How does a small helical protein get a grip on a surface made mostly of strands and loops? The site we will look at mixes nonpolar leucines and prolines with hydroxyl groups, charged side chains and exposed backbone. A binder has to cover the greasy parts while making up for the water it strips from the polar ones.

The target was a DUF3293 domain-containing protein from Niveibacterium: MISVADSTLPASLIEAYRSARYRILAPLSLTLQIDQPEPALTKLLNAHGSAAIVTAVNPGSRLLGAEENAQRLAALRRVVAEHGVAAWPARGESPLGEWPDEESLFLPGASHAFARTLAESFGQNAFVAIAHDLTPRLILLR

The starting design was a minibinder of 63 residues: MSERTERLFALLRRLDRANADYYEDGEGDKPTIESIAREIIAVDPDNGWYARNAKAVLAFLEQ

In silico complex, binder last:
């Protein structure tokens, strides 16, 4: 895990990731915040265990066009399915509307190692790890 | 984007709002969620990603 002090990312970007609303859209609606445990997550987990939120869009936080992002998200869904990992639609949202909504996947049951590999393969700066304490944690990859 | 794709995404936004109204805001109702989810299934043939998610929404409502 890369600490904030050791990261190469701008502090404002890290803060944007930390302040985001991480919404799970289906099968029920749930809004997560970094470092805030959410007991309702038990409704979405098959057993006590790990989960993650990962996106493929806007690699390195560089905005891409809608078609390219749709293709990247479809590729992410395919890789997850090929590994037998469940996925639900999710979305990162700016609390003040400072940046556009970012589609992502909630991966109940995914190991954090798998999620890290997935986020790295799609050029992401970070992903969200959820441990058995039901607390979303921001994991920086740079 | 095709007319079917545009309709599908409009339905997905409506489902998203209906789910949030019900589960997070304490408003809305199950029949509204059910109606939208069934329409998504009808529009997205061949058991695609969106239809599978909509079917899961319906199953969750019935528990």
């Amino acid at each position: 895990m890369i600490s904030v002090a050791d990261s190469t990312l701008p502090a404002s970007l890290i803060e944007a990731y930390r302040s985001a609303r991480y919404r799970i859209l289906a099968p029920l609606s749930l809004t997560l915040q970094i470092d805030q445990p959410e007991p309702a997550l038990t409704k979405l987990l098959n057993a006590h265990g790990s989960a993650a939120i990962v996106t493929a869009v806007n690699p390195g936080s560089r905005l891409l066009g809608a078609e390219e992002n749709a293709q990247r998200l479809a590729a992410l869904r395919r890789v997850v399915a090929e590994h037998g990992v469940a996925a639900w639609p999710a979305r990162g949202e700016s609390p003040l509307g400072e940046w556009p909504d970012e589609e992502s996947l909630f991966l109940p049951g995914a190991s954090h190692a798998f999620a890290r590999t997935l986020a790295e393969s799609f050029g992401q700066n970070a992903f969200v790890a959820i441990a058995h304490d039901l607390t979303p944690r921001l994991i920086l990859l740079r | 984007m095709s007319e079917r794709t545009e309709r599908l995404f409009a339905l997905l936004r409506r489902l998203d709002r209906a789910n949030a109204d019900y589960y997070e805001d304490g408003e809305g109702d199950k029949p509204t969620i059910e109606s939208i989810a069934r329409e998504i299934i009808a529009v997205d043939p061949d058991n695609g990603w969106y239809a599978r998610n909509a079917k899961a929404v319906l199953a969750f409502l019935e528990q």

Keep in mind that every structure and binding effect here was predicted by computer, and none was measured. Each variant carried one or two swaps in the binder and was compared with the best design so far, which we will call the incumbent.

## Variant 1: Tyr23Glu

With Tyr23Glu, predicted binding was far weaker. The tyrosine, on the binder's first helix, had rested against target Leu28 and Ser29, and the variant could not be placed reliably. A charged carboxylate was probably a poor substitute for a ring beside leucine.

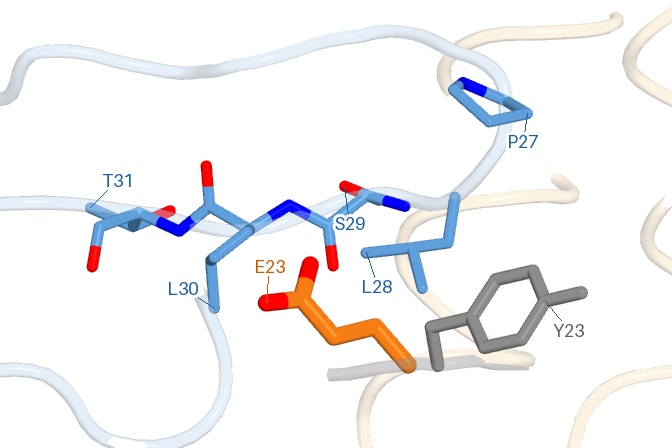
Tyr23Glu laid onto the earlier pose, with the old side chain gray, the new one orange and target Pro27 through Thr31 blue. Each close-up shows one of several predicted models, with close polar atoms joined by dashes; some don't hold up in repeat predictions, and the text doesn't count them.

## Variant 2: Val57Ala

Val57Ala, on the third helix, was expected to reduce affinity sharply. Valine had touched the ring of target Pro27, and with alanine no convincing complex emerged. Removing two methyl groups may have left that proline poorly covered.

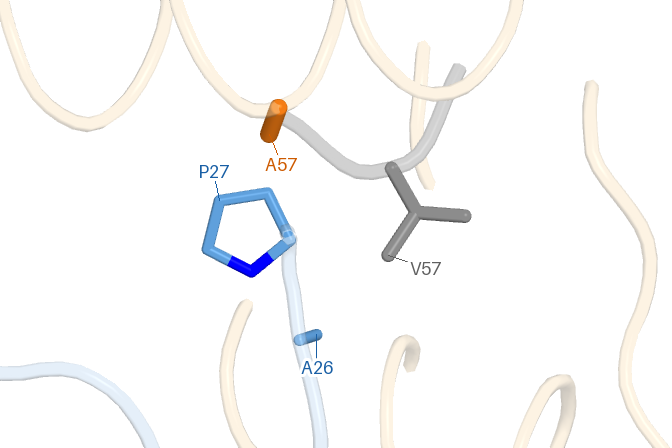
Val57Ala beside target Ala26 and Pro27.

## Variant 3: Glu24Ala and Phe60Ile

Together, Glu24Ala and Phe60Ile made predicted binding much weaker. Binder Glu24, on the first helix, had hydrogen-bonded to target Ser29 and Thr31, while Phe60, on the third, had covered target Pro27 and Leu28. The binder now sat differently, its Ala24 against target Gln71, Ala74 and Ala75, and its Ile60 against target Val79, His83, Thr117 and Leu118. This comparison could not say which swap moved it.

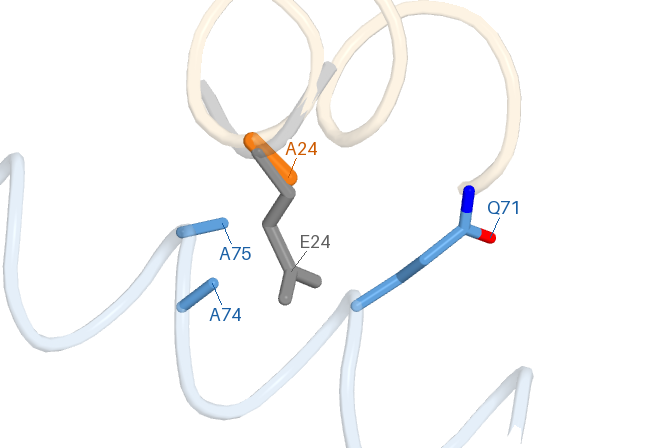
Glu24Ala near target Gln71, Ala74 and Ala75, with the old binder laid onto the new pose.

## Variant 4: Tyr23Phe

Tyr23Phe was expected to reduce affinity greatly. Phenylalanine kept a ring to offer target Leu28 and Ser29, yet the binder found no dependable position. The missing hydroxyl apparently mattered, although no hydrogen bond had been seen that would explain why.

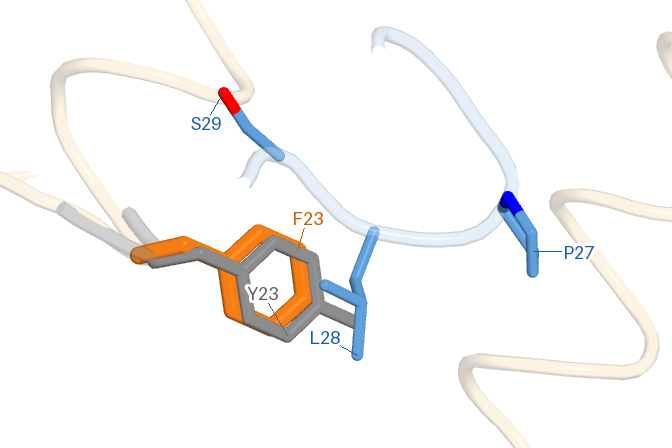
Tyr23Phe laid onto the earlier pose, beside target Pro27, Leu28 and Ser29.

## Variant 5: Asp16Asn and Ala20Arg

Pairing Asp16Asn with Ala20Arg, both on the first helix, gave far weaker predicted binding. Binder Asp16 had touched target Leu25 and formed a salt bridge with target Arg91, while binder Ala20 only grazed target Arg23 and Ser29. The new arrangement was uncertain, but removing a negative charge and adding a positive one plausibly suited those arginines poorly.

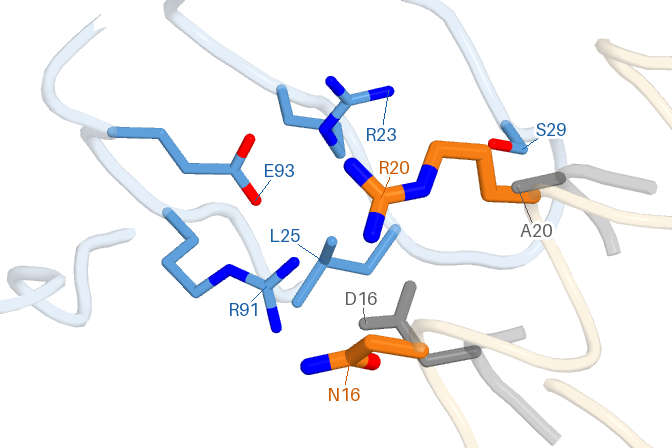
Asp16Asn and Ala20Arg among target Arg23, Leu25, Ser29, Arg91 and Glu93.

## Variant 6: Ala20Gln and Phe60Met

For Ala20Gln with Phe60Met, the prediction was a large reduction in affinity. Glutamine added polar bulk near target Arg23 and Ser29, and flexible methionine replaced the rigid ring over target Pro27 and Leu28. Either could have been responsible, and there was no trustworthy complex to inspect.

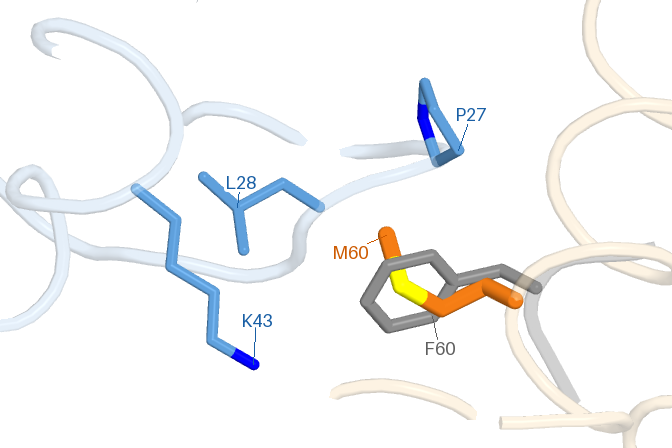
Phe60Met near target Pro27, Leu28 and Lys43.

## Variant 7: Asn53Tyr

Asn53Tyr left predicted binding much weaker. The compact asparagine on the third helix had lain against target Pro89. An aromatic ring may have been hard to accommodate without disturbing the fit, though the variant's placement was too doubtful to show this.

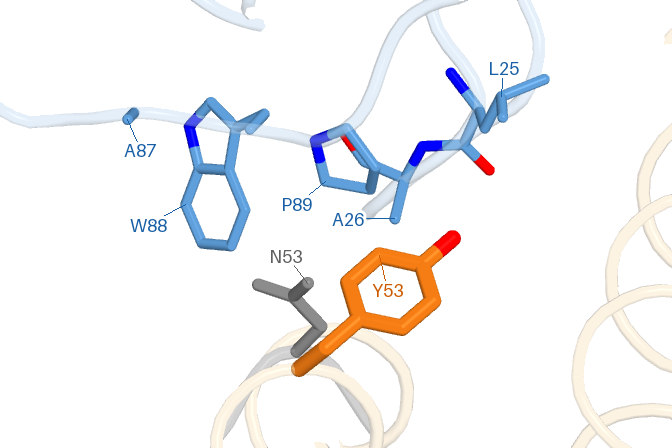
Asn53Tyr laid onto the earlier pose, near target Ala26, Trp88 and Pro89.

## Variant 8: Tyr23Gln and Glu24Phe

The combination of Tyr23Gln and Glu24Phe was expected to reduce affinity severely. It removed both the ring beside target Leu28 and the carboxylate that suited the hydroxyls of target Ser29 and Thr31. No clear binding mode remained, and the two effects could not be separated.

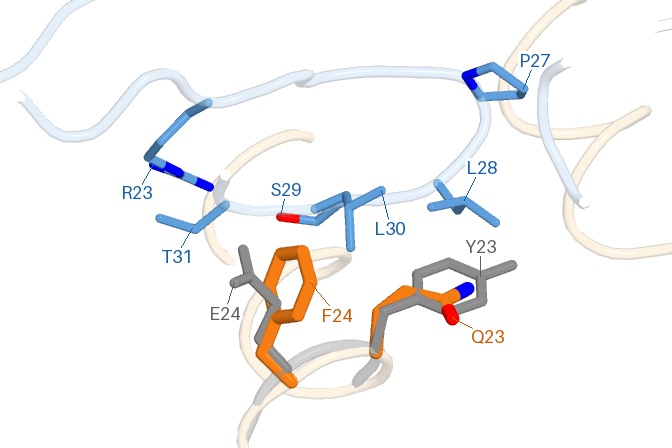
Tyr23Gln and Glu24Phe laid onto the earlier pose, along target Pro27 through Thr31.

## Variant 9: Tyr23Arg

After Tyr23Arg, predicted binding was far weaker, and the binder's position was unresolved. Acidic, basic and plain aromatic replacements had now each fared badly on their own. That suggested a particular fit of tyrosine against target Leu28 and Ser29, beyond any simple preference in charge.

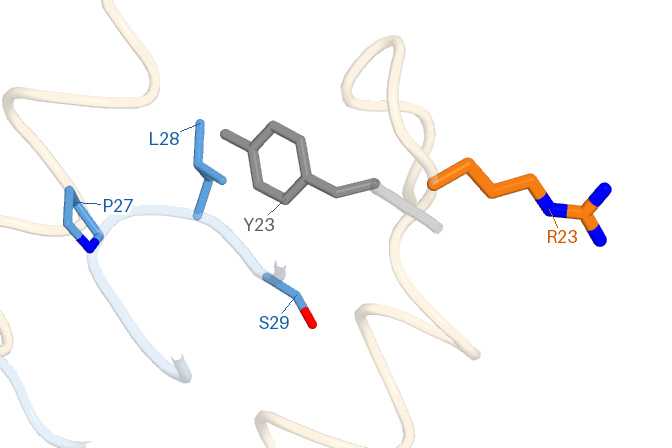
Tyr23Arg laid onto the earlier pose, next to target Pro27, Leu28 and Ser29.

## Variant 10: Asn53Phe and Ala56Trp

Asn53Phe and Ala56Trp, on the third helix, were together expected to reduce affinity. Binder Phe53 kept target Pro89 and added Ala26, Pro27 and Trp88, while binder Trp56 kept target Trp88 and added Ala86. But on the binder's first helix, Asn19 lost its hydrogen bond to the backbone of target Pro27, and Tyr23 came away from target Leu28 and Ser29. The bulky rings seem to have gained their contacts at the expense of more valuable ones.

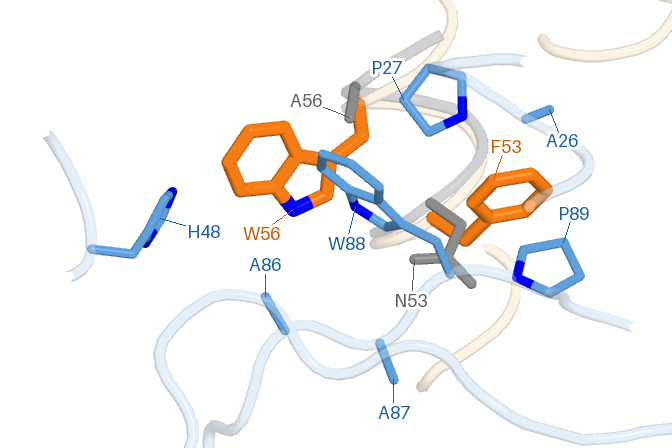
Asn53Phe and Ala56Trp near target Pro27, Ala86, Trp88 and Pro89, with the old binder laid onto the new pose.

## Variant 11: Asn19Gln

Asn19Gln made predicted binding much weaker. The asparagine had hydrogen-bonded to the backbone of target Leu25 and Pro27, and glutamine yielded no credible complex. Such bonds depend on distance and angle, so an extra methylene probably carried the amide out of position.

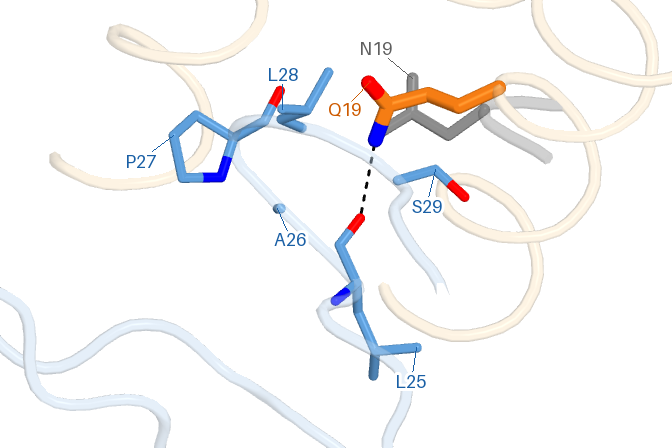
Asn19Gln beside target Leu25 through Ser29.

## Variant 12: Asp16Glu and Ala20Thr

Asp16Glu with Ala20Thr was expected to enhance affinity, and this variant replaced the starting design as the incumbent. Threonine's hydroxyl hydrogen-bonded to target Arg23 and Ser29, which alanine had scarcely reached. Binder Glu16 stayed against target Leu25 but lacked the salt bridge to target Arg91.

Elsewhere, binder Arg13 paired with target Glu103 while nearing the like charge of target Arg91. Binder Trp49 traded some nonpolar contact for a hydrogen bond to the backbone of target Ala87. The new polar contacts may have helped, but neither swap could take the credit alone.

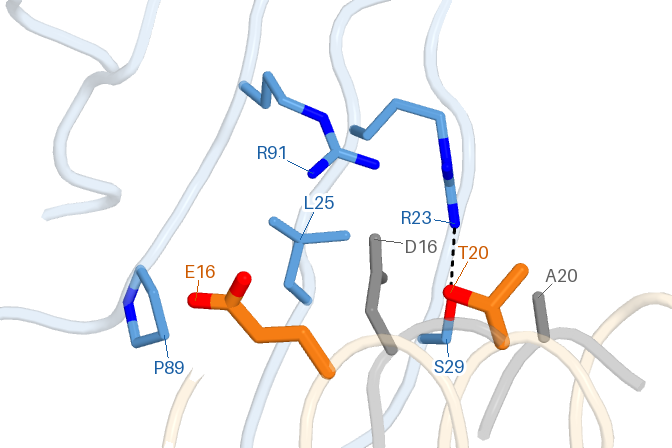
Asp16Glu and Ala20Thr with target Arg23, Leu25, Ser29 and Arg91.

## Variant 13: Glu16Ala

With Glu16Ala, predicted binding was far weaker than the new incumbent's. Alanine still touched target Leu25, binder Phe9 met target Glu103, and binder Phe60 lost target Leu44. Those changes hardly explained so large a drop. Perhaps a negative charge near the target's arginines counted even without a salt bridge.

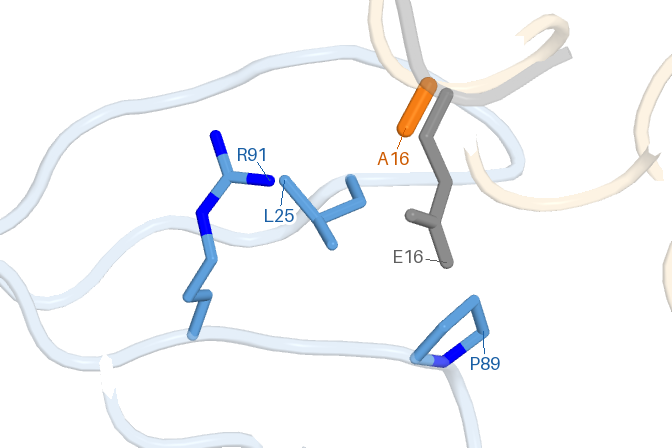
Glu16Ala near target Leu25, Pro89 and Arg91.

## Variant 14: Phe60Ile

Phe60Ile alone left predicted binding about the same, and the incumbent stayed. Isoleucine still covered target Pro27 and Leu28 while giving up Lys43 and Leu44, so those last contacts looked dispensable. Think back to variant 3: Glu24Ala now seemed the likelier cause of that loss, although the surrounding design had since changed.

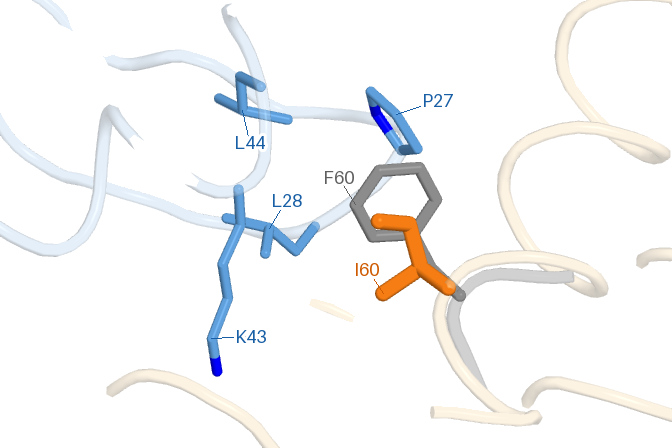
Phe60Ile with target Pro27, Leu28, Lys43 and Leu44.

## Variant 15: Phe60Pro

Phe60Pro was expected to reduce affinity steeply, and it gave no reliable complex. Proline lacks the backbone hydrogen that a helix uses to hold its shape. It may therefore have distorted the end of the third helix as well as uncovering target Pro27 and Leu28.

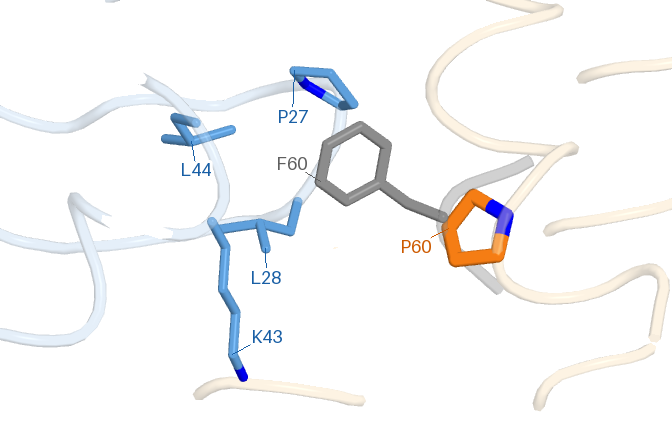
Phe60Pro laid onto the earlier pose, near target Pro27, Leu28, Lys43 and Leu44.

## Variant 16: Thr20Tyr

Thr20Tyr gave stronger predicted binding and was carried forward. Notice that tyrosine gave up threonine's hydrogen bonds and only brushed target Arg23 and Ser29. Binder Glu24 exchanged a salt bridge with target Arg23 for a hydrogen bond to the backbone of target Leu30, and binder Phe60 gained target Trp88 while losing Leu44. The benefit may have been indirect, since tyrosine's own contacts did not explain it.

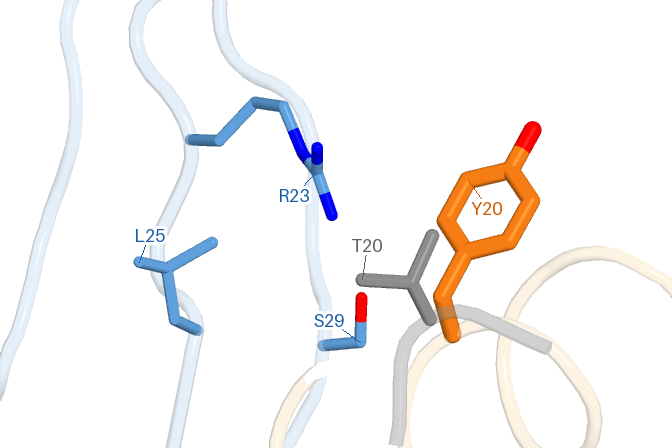
Thr20Tyr beside target Arg23, Leu25 and Ser29.

## Variant 17: Arg13Asp and Glu24Phe

When Arg13Asp was combined with Glu24Phe, predicted binding became much weaker, with no settled position for the binder. On the first helix, aspartate reversed the charge that had paired with target Glu103, and phenylalanine's ring could not replace the hydrogen bonds to target Ser29, Leu30 and Thr31. Either change, or both, could have done the damage.

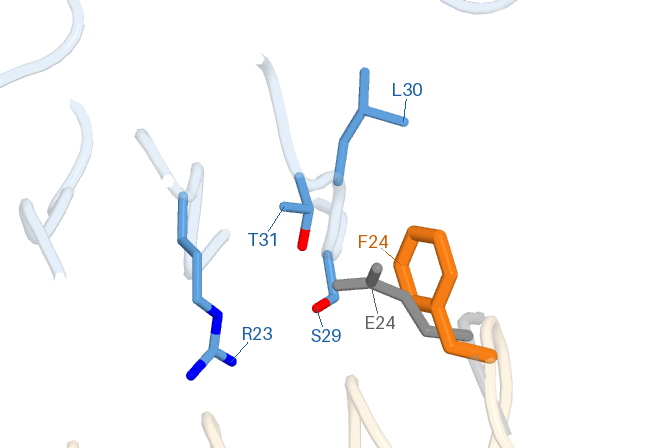
Glu24Phe laid onto the earlier pose, near target Arg23, Ser29, Leu30 and Thr31.

## Variant 18: Trp49Tyr

Trp49Tyr, on the third helix, was expected to enhance affinity and became part of the incumbent. Tyrosine kept the contact with target Arg77 and the hydrogen bond to the backbone of target Ala87, and it now leaned on that alanine instead of target Pro89. Binder Asn53 also reached target Ala26. The smaller ring may have let the helix settle better while still offering a hydrogen-bond donor.

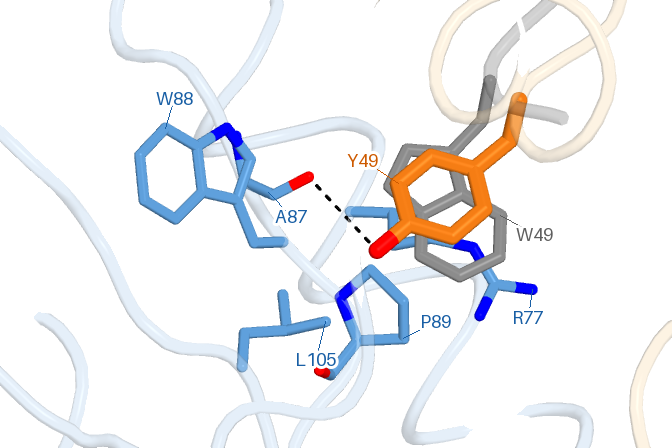
Trp49Tyr among target Arg77, Ala87, Trp88, Pro89 and Leu105.

## Variant 19: Tyr20Ala and Tyr49Trp

Tyr20Ala and Tyr49Trp restored two starting residues, and predicted binding was weaker. Alanine, like tyrosine, only skimmed target Arg23 and Ser29, while tryptophan returned to target Pro89. Salt bridges came back at binder Arg13 and Glu24, but binder Glu16 lost one with target Arg23. Binder Glu24 also lost its bond to the backbone of target Leu30, and binder Asn53 left target Ala26. The result agreed with the earlier separate gains from each tyrosine, and both were kept.

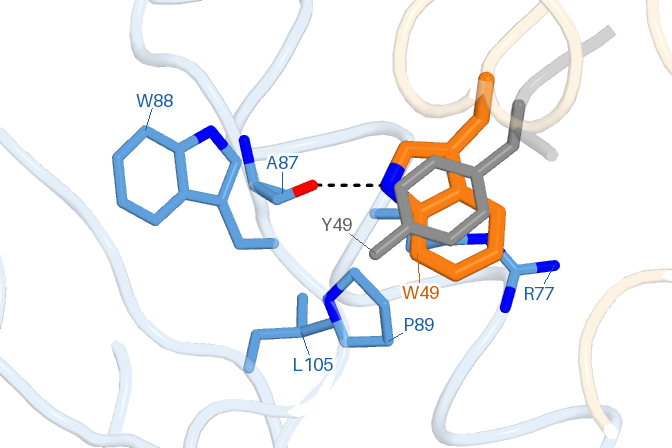
Tyr49Trp among target Arg77, Ala87, Trp88, Pro89 and Leu105.

## The final design and its lessons

The best design overall was variant 18, which differed from the start by Asp16Glu, Ala20Tyr and Trp49Tyr. Its predicted binding was far stronger than the starting design's, and its interface was modelled with confidence.

Here is its sequence: MSERTERLFALLRRLERANYDYYEDGEGDKPTIESIAREIIAVDPDNGYYARNAKAVLAFLEQ

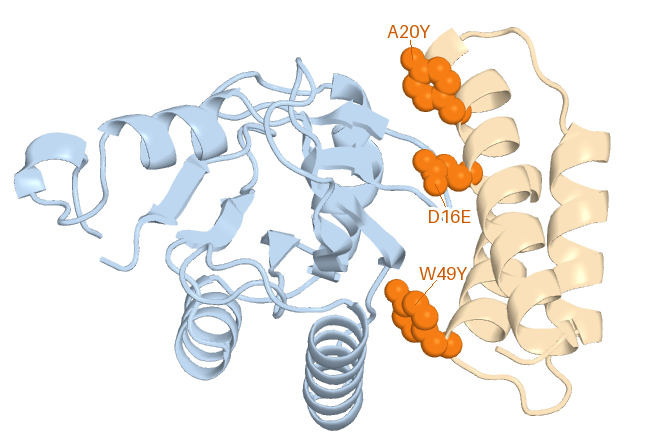
The final complex, with the target pale blue, the binder pale orange and the side chains that differ from the start as orange spheres.

So what did this target want from a binder? On the first helix, the predictions favored closely matched polar groups. Binder Glu16 ended in salt bridges with target Arg23 and Arg91, despite the nearby target Glu93. Binder Asn19 offered a short amide to the target's loop backbone, and binder Glu24 hydrogen-bonded along target Ser29 to Thr31, though it was only ever swapped alongside another residue. Tyrosine was preferred at binder position 23, against target Leu28 and Ser29, and for less evident reasons at position 20.

On the third helix, the predictions favored a snug, largely nonpolar cover. Binder Ala56, Val57 and Phe60 gathered around target Pro27, with isoleucine about as good at position 60. Binder Tyr49 supplied a ring and a hydrogen bond at target Ala87, and the compact binder Asn53 fitted against target Ala26 and Pro89.

The predictions argued against losing the binder's acids at 16 and 24, lengthening Asn19, replacing Tyr23, trimming Val57 or putting proline at 60. They also disfavored the large rings tried at 53 and 56, even when those rings touched more of the target.